# A nanobody against 2-iminobutanoate/2-iminopropanoate deaminase

The starting design is a 115-residue nanobody (VHH) that sits against helices and loops of 2-iminobutanoate/2-iminopropanoate deaminase from Hyphomicrobiales, using both its CDR loops and its framework. All structures and outcomes here come from computed predictions, not from measured affinities.

Target sequence: MREVMSHKNGPVKFYSDVVKAKGTFLFLAGQVAQHADGSWAEGFEAQTELALTNLKKTLDLAGATIDDIVKVSVFMSDTRYGDIFNRIYGRVFTENKPVRTRIQCGLLAPECLIEIDVIAVVDSE

Starting nanobody: EVQLVESGGGLVQTGDSLRLSCAASGSTSGIDTSAWFRQAPGKQRELVARVFKDGKTRYADFAKVRFTISRDTAKQTVYLQMSSLRPEDTAVYYCAVDIGLTTYWGQGTQVTVSS

Predicted complex (target, then binder):
Amino acid sequence: MREVMSHKNGPVKFYSDVVKAKGTFLFLAGQVAQHADGSWAEGFEAQTELALTNLKKTLDLAGATIDDIVKVSVFMSDTRYGDIFNRIYGRVFTENKPVRTRIQCGLLAPECLIEIDVIAVVDSE
Amino acid sequence: EVQLVESGGGLVQTGDSLRLSCAASGSTSGIDTSAWFRQAPGKQRELVARVFKDGKTRYADFAKVRFTISRDTAKQTVYLQMSSLRPEDTAVYYCAVDIGLTTYWGQGTQVTVSS
Repeated sequence: MREVMSHKNGPVKFYSDVVKAKGTFLFLAGQVAQHADGSWAEGFEAQTELALTNLKKTLDLAGATIDDIVKVSVFMSDTRYGDIFNRIYGRVFTENKPVRTRIQCGLLAPECLIEIDVIAVVDSE
Repeated sequence: EVQLVESGGGLVQTGDSLRLSCAASGSTSGIDTSAWFRQAPGKQRELVARVFKDGKTRYADFAKVRFTISRDTAKQTVYLQMSSLRPEDTAVYYCAVDIGLTTYWGQGTQVTVSS
């Protein structure tokens, strides 16, 4: 069971202010924009798309989907990527949106422009 | 691009059964999951059941006993068999499919369960 909550007088946002959830918690490792062969997507837009695709594949491993995500933490290398990220993100997270934190920081591979860390919740088995 | 058409909704009585159908057309080969959601008046849209490409299924807690999702790949159709219906099952039921990172939604079919 999941309920999203937001401040009533605020603008439409890419995230909910609170997500209340009950069930089995899934903690995923950070997702980066590497293909299976270890090569990197080139450019922030392509890396965001691939990181999200890798996120979806990792969720599939646990029998979960993007819809099950309750919290997203985003680590990106440059503050100027914020609007590009939101454009892509908003196509993927449309309804009952997870809570979200975004920060600019150094990433631990020179090619890496973005890393995405999520928590998902699914109904108990 | 995928188009989804739900059917099978209607007015039924407590204890009745109902089978919802969702026919998918267009570029259906990329469908990763198919699902049924529902939205009751004044409530958030919630997952009812999901079937994955490999045939695995997942159910919301309220649906585990009374509802069954199934898929006919030849007809590109996903079903929701609902039994022992209760007034609290009254909602608009939506079909959804995931292709890559995109979710496609049907228009919804109304299910109303009277006392």

Numbering is sequential along each chain and follows no antibody scheme. In CDR1, D32 pairs with target K56. In CDR2, R50, F52 and R58 gather around the target stretch from G63 to D68, while L101 of CDR3 rests on target L52 and V92. Framework residues F37, Q44, R45, D61 and K64 extend the footprint to target D67, N96 and both ends of the target chain. Each design is made from, and compared with, the best one so far, called the parent.

## CDR3 and the target helices

We begin with L101N, which changes the leucine lying against target L52 and V92. Predicted binding is greatly reduced, and the leucine stays. The variant has no reliable pose, so its contacts cannot be read. A polar amide is probably a poor partner for these hydrocarbon side chains, which offer no hydrogen bonds to replace those it makes with water.

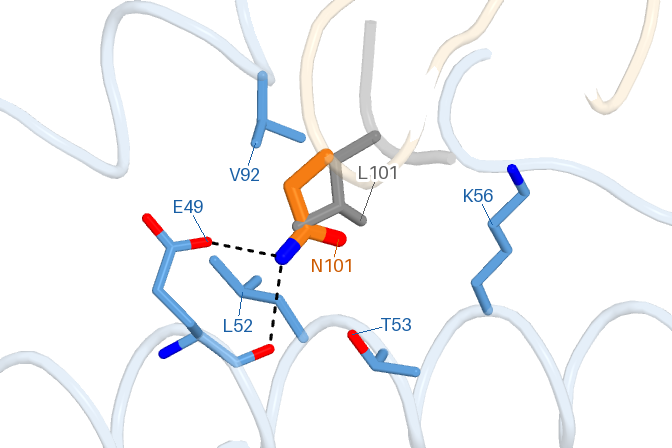
L101N, with the old side chain in gray, the new one in orange, and target E49, L52, T53, K56 and V92 in blue. The close-ups each come from a single predicted structure, whose polar contacts are dashed; some don't hold up in repeat predictions, and the text doesn't count them.

## CDR2 and the target's G63–D68 stretch

R58Y replaces an arginine that hydrogen-bonds to the backbone of target G63 and forms a salt bridge with target D68. The design ranks far worse than the parent and cannot be placed on the target with confidence. Tyrosine has no positive charge, and its rigid ring may also fit badly here.

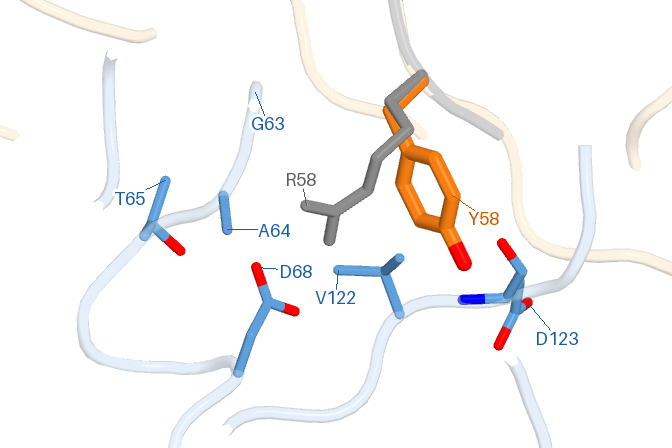
R58Y laid onto the parent's pose, near target G63, T65, D68 and D123.

R58K changes the same link to target G63 and D68. This design is predicted to bind more weakly, so arginine remains. Lysine keeps the salt bridge but loses the backbone bond, which suggests that charge alone is not enough. Elsewhere, binder R50 pairs with target D67, binder F37 leaves that aspartate, and the backbone of binder G100 bonds to target K56.

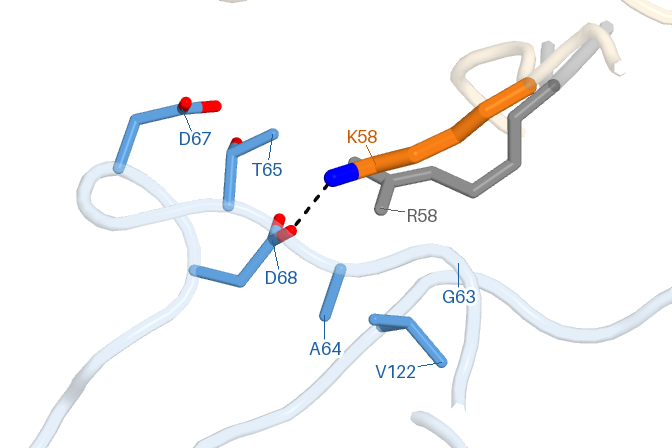
R58K beside target G63, T65, D67 and D68.

Y59A trims a tyrosine that only grazes target D123. Predicted binding is essentially unchanged, and the parent is kept. Alanine grazes the same residue, while binder R50 trades its hydrogen bond to target T65 for a salt bridge with target D67. The ring appears to add little to the interface.

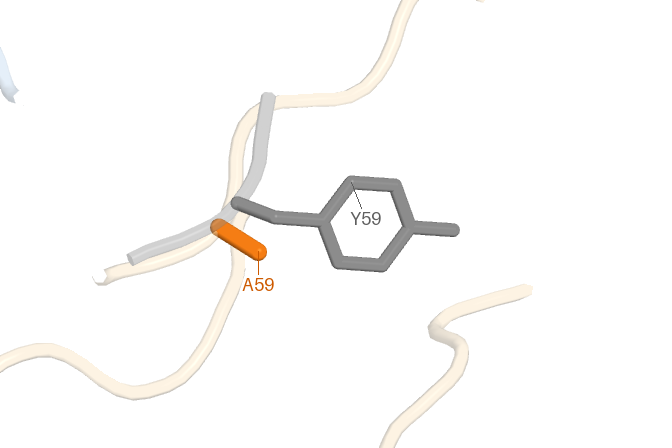
Y59A, with no target residue close enough to be drawn.

F52M changes the aromatic ring that lies on target G63 and T65. The design ranks worse. Methionine still covers G63 but no longer T65, and binder R50 gains a salt bridge with target D68. Glycine leaves the target backbone exposed, and a flat ring probably covers such a surface better than a thin, flexible chain.

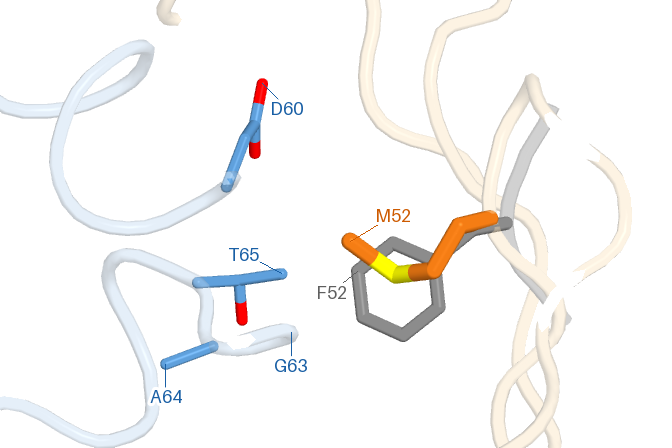
F52M against target D60, G63, A64 and T65.

In R50I, the outgoing arginine both touches target T65 and hydrogen-bonds to it. The change is predicted to weaken binding sharply, and no dependable pose emerges. Isoleucine is short and nonpolar, so it likely cannot satisfy the threonine hydroxyl or complement the nearby target aspartates.

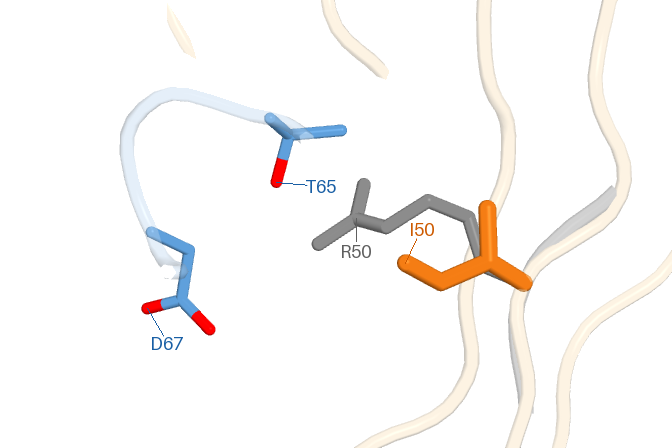
R50I laid onto the parent's pose, beside target T65 and D67.

F52I returns to the ring over target G63 and T65. The design ranks far worse, and phenylalanine stays. With the binding mode uncertain, we can only infer that a side chain branching close to its own backbone cannot lie flat on this loop. Taken with methionine, it suggests that shape matters here as well as hydrophobicity.

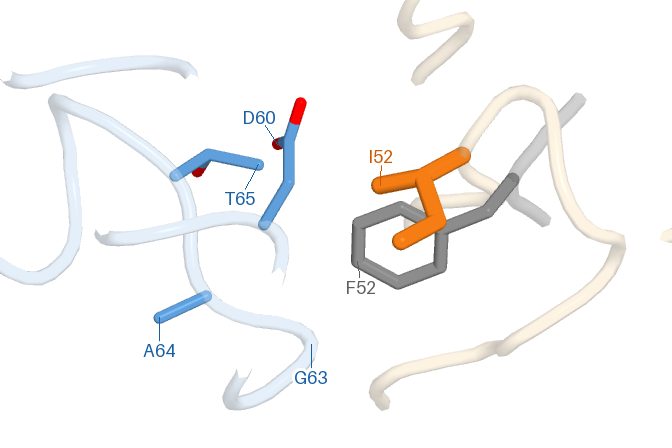
F52I with target D60, G63, A64 and T65.

## Around target K56, D60 and D67

D32L replaces the CDR1 aspartate that lies against target K56 and forms a salt bridge with it. Predicted binding is much reduced, so the starting design is still the parent. The variant finds no trustworthy placement. The likely cause is that leucine, though similar in shape to aspartate, offers the lysine no opposite charge.

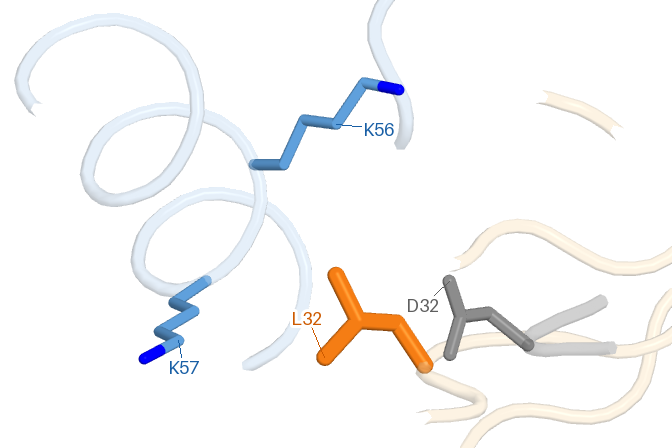
D32L near target K56 and K57.

T103K changes a CDR3 threonine that has no consistent contact with the target. The design is predicted to bind more tightly and becomes the parent. The new lysine forms a salt bridge with target D67, as does binder R50. Binder F37 loses its contact with that aspartate, and binder D98 now brings a like charge close to it. The added attraction apparently outweighs these costs.

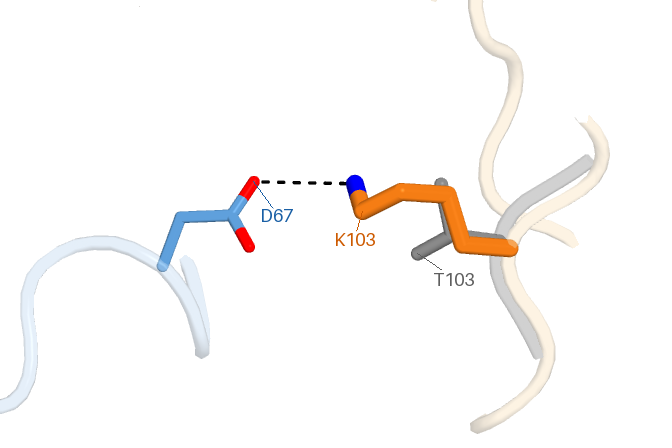
T103K beside target D67.

K56R changes the binder's own K56, a CDR2 residue that makes no lasting target contact. Predicted binding is improved, and the change is carried forward with T103K. Arginine forms a salt bridge with target D60 and hydrogen-bonds to its backbone, probably because the guanidinium group reaches farther and donates in more directions than lysine's amine. Meanwhile, target K56 gains a bond to the backbone of binder G100 and loses its packing with binder L101.

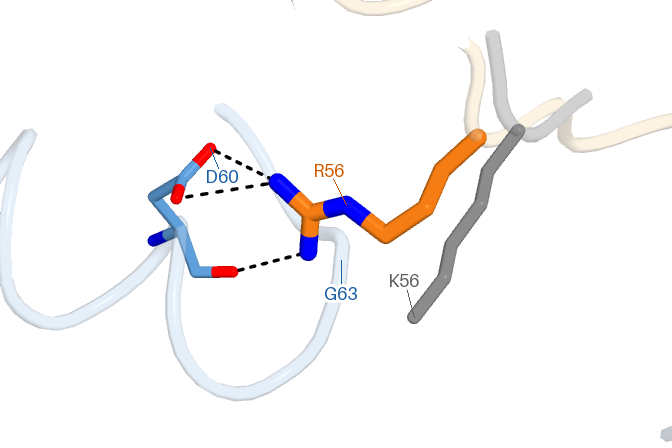
Binder change K56R near target D60 and G63.

D32L is now made in this parent, where the aspartate still touches and pairs with target K56. The design ranks worse and is dropped. Leucine only brushes the lysine, which regains contact with binder L101. The penalty is smaller than before, perhaps because the added salt bridges help hold the pose, but both backgrounds favor aspartate.

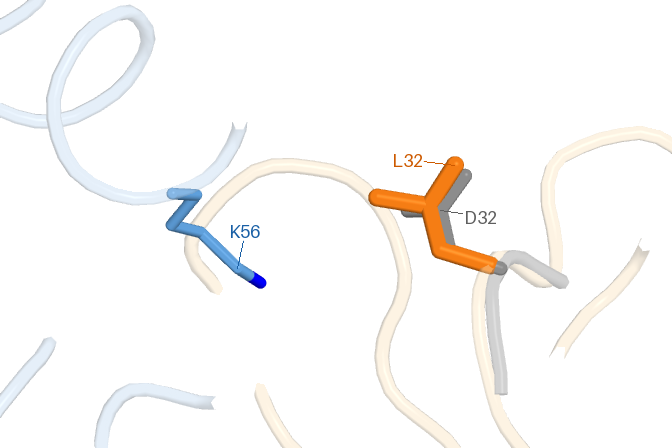
D32L beside target K56.

T33Y enlarges a CDR1 residue that scarcely reaches target T65. The design ranks about level with the parent, so threonine is retained. Tyrosine rests on target T65 and hydrogen-bonds to target D67, which is no longer close to binder D98. Binder R50 switches from target D67 to D68, and binder R58 leaves D68 for the backbones of target A62 and D123. The gains and losses may simply cancel.

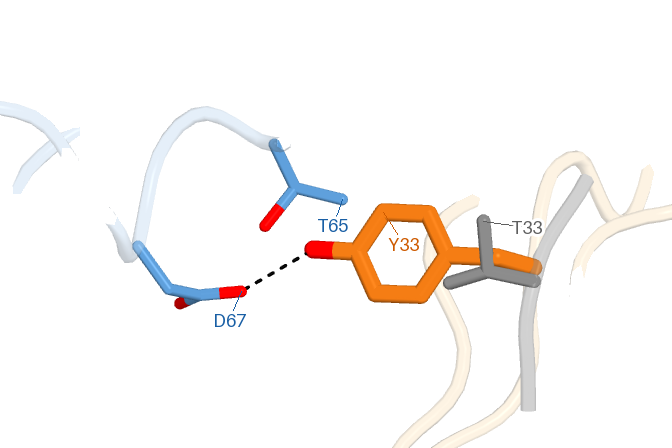
T33Y with target T65 and D67.

K103R changes the lysine paired with target D67. The design is predicted to bind more weakly, and lysine stays. Arginine keeps the salt bridge, while binder F37 and Q44 gain contacts with target D67 and N96, respectively. These contacts do not explain the decline.

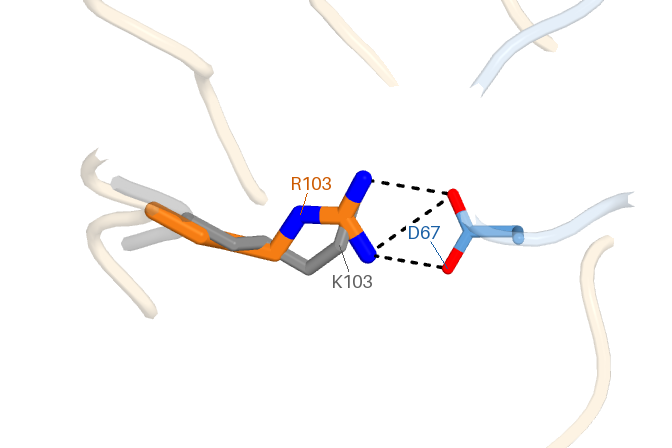
K103R beside target D67.

## The CDR3 patch and the CDR2 network

L101I puts an isomer in place of the leucine on target L52 and V92. Predicted binding is sharply reduced. Isoleucine touches the same residues, so the partners alone give no explanation. Moving the branch nearer the backbone may spoil the fit or strain the CDR3 loop.

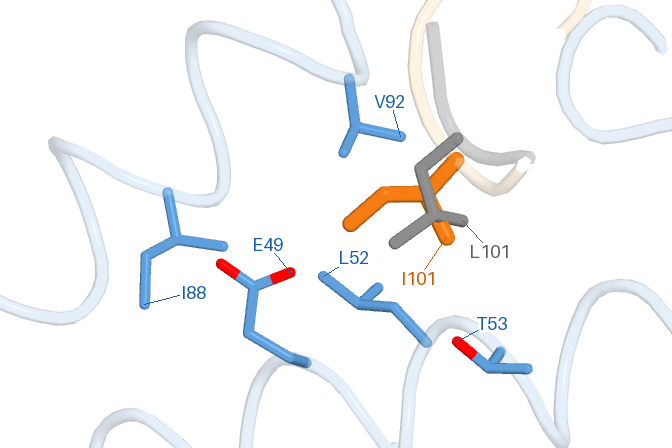
L101I among target E49, L52, T53, I88 and V92.

R58K is repeated in the current parent, where the arginine bonds to the backbone of target G63, pairs with target D68 and leans on target V122. The design ranks worse. This time lysine keeps only a glancing contact with G63. Both backgrounds suggest that the site needs arginine's reach and its spread of hydrogen-bond donors.

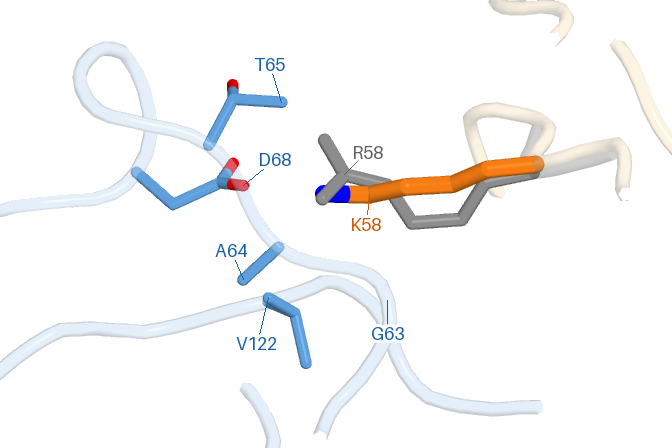
R58K near target G63, T65, D68 and V122.

L101V shortens the side chain that covers target L52 and V92. The design is predicted to bind far more weakly, and the parent stands. Valine still touches both and adds target K56, so a longer list of partners is no guarantee of a better fit. Like isoleucine, it branches at the beta carbon, which may be their shared problem.

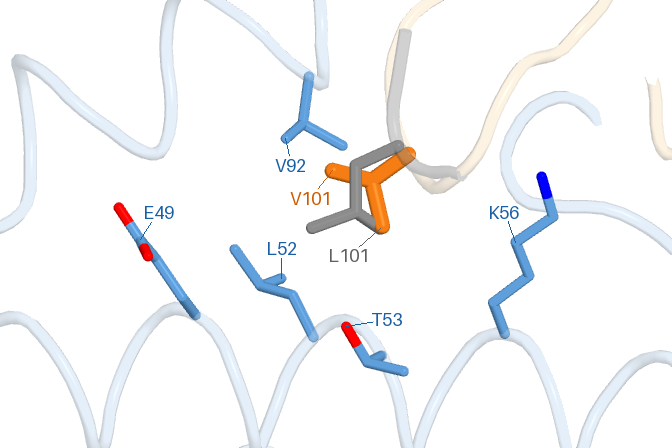
L101V among target E49, L52, T53, K56 and V92.

R50K changes the arginine that rests on and hydrogen-bonds to target T65 while pairing with target D67. The change is predicted to strengthen binding, and this design becomes the parent. Lysine keeps the T65 contacts but pairs with target D68, which binder R58 gives up while gaining a bond to the backbone of target A62. Binder T33 now packs against target T65, and binder F52 against target A64. The smaller cation may let its neighbors settle closer to the target loop.

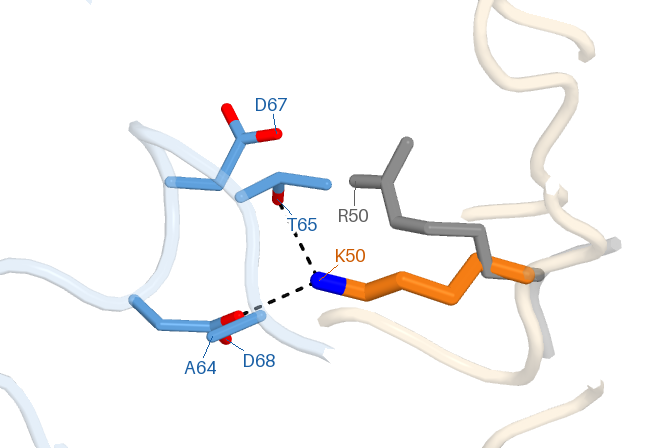
R50K with target A64, T65, D67 and D68.

K50Y replaces that lysine, which engages target T65 and D68. Predicted binding is reduced, so lysine is kept. Tyrosine touches and hydrogen-bonds to target T65 and D67, and binder F37 returns to D67. Binder R58 moves from target A62 back to D68, while binder D32 and T33 lose their packing on target K56 and T65. The ring may crowd its neighbors, and like isoleucine it brings no charge to an acidic site.

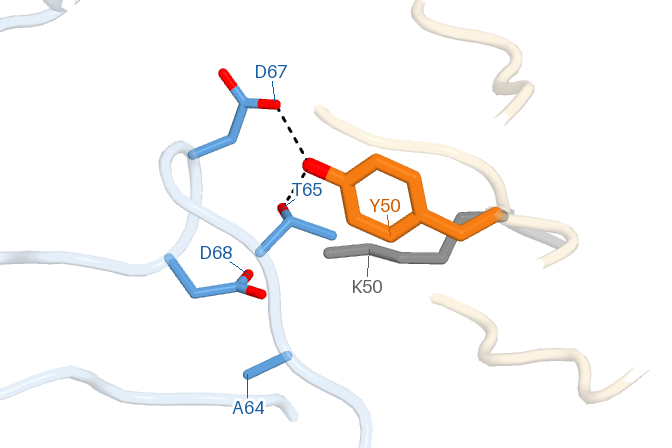
K50Y with target A64, T65, D67 and D68.

L101Y places an aromatic ring where leucine meets target L52 and V92. The design ranks far worse and is set aside. Tyrosine keeps those partners and adds target E49, while binder F37 and K103 pack against target D67. However, the backbone-mediated bonds between binder G100 and target K56, and between binder R58 and target A62, disappear. The ring is plausibly too bulky to fit without shifting the interface.

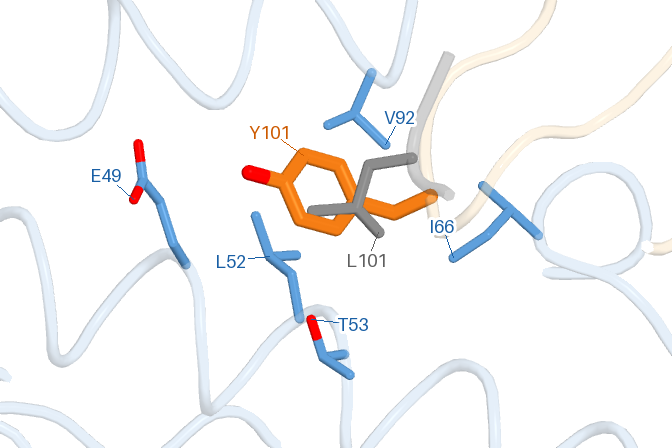
L101Y among target E49, L52, T53, I66 and V92.

## The whole interface

The best design is R50K/K56R/T103K. It ranks far better than the starting design, and its interface is predicted with confidence.

Final nanobody: EVQLVESGGGLVQTGDSLRLSCAASGSTSGIDTSAWFRQAPGKQRELVAKVFKDGRTRYADFAKVRFTISRDTAKQTVYLQMSSLRPEDTAVYYCAVDIGLTKYWGQGTQVTVSS

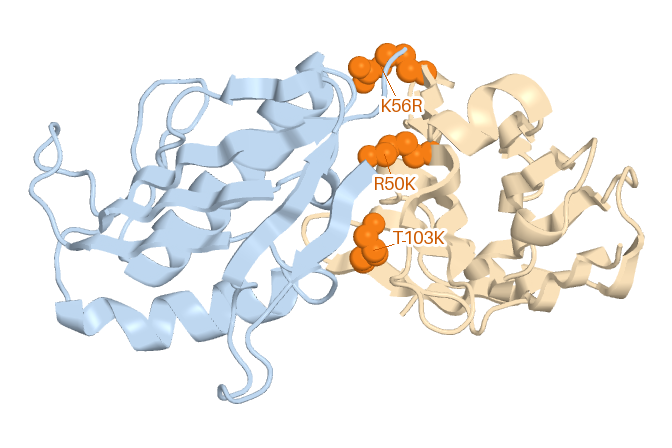
The final complex, with the target in pale blue, the binder in pale orange and the side chains of R50K/K56R/T103K as orange spheres.

The predictions favor a binder that meets the target's acidic residues with positive side chains chosen site by site. Lysine is preferred at binder positions 50 and 103, facing target D68 and D67. Arginine is preferred at 56 and 58, where it also bonds to the target backbone: in the final model, binder R56 engages target D60, and binder R58 bonds to target A62, G63 and D123 while pairing with target E125. Binder position 32 calls for the opposite charge, an aspartate facing target K56.

At the nonpolar contacts, the predictions favor particular shapes: a flat phenylalanine at binder position 52 over target G63 to T65, and leucine at 101 against target L52 and V92. Binder positions 33 and 59 tolerate the changes tried, while the framework contacts at 44, 45, 61 and 64 remain untested.

The changes to avoid, by these predictions, are removing the charge at binder position 32, 50 or 58, replacing the ring at 52 with an aliphatic chain, and putting a polar, beta-branched or bulky aromatic residue at 101. Even an exchange between lysine and arginine can move predicted binding either way, depending on the site.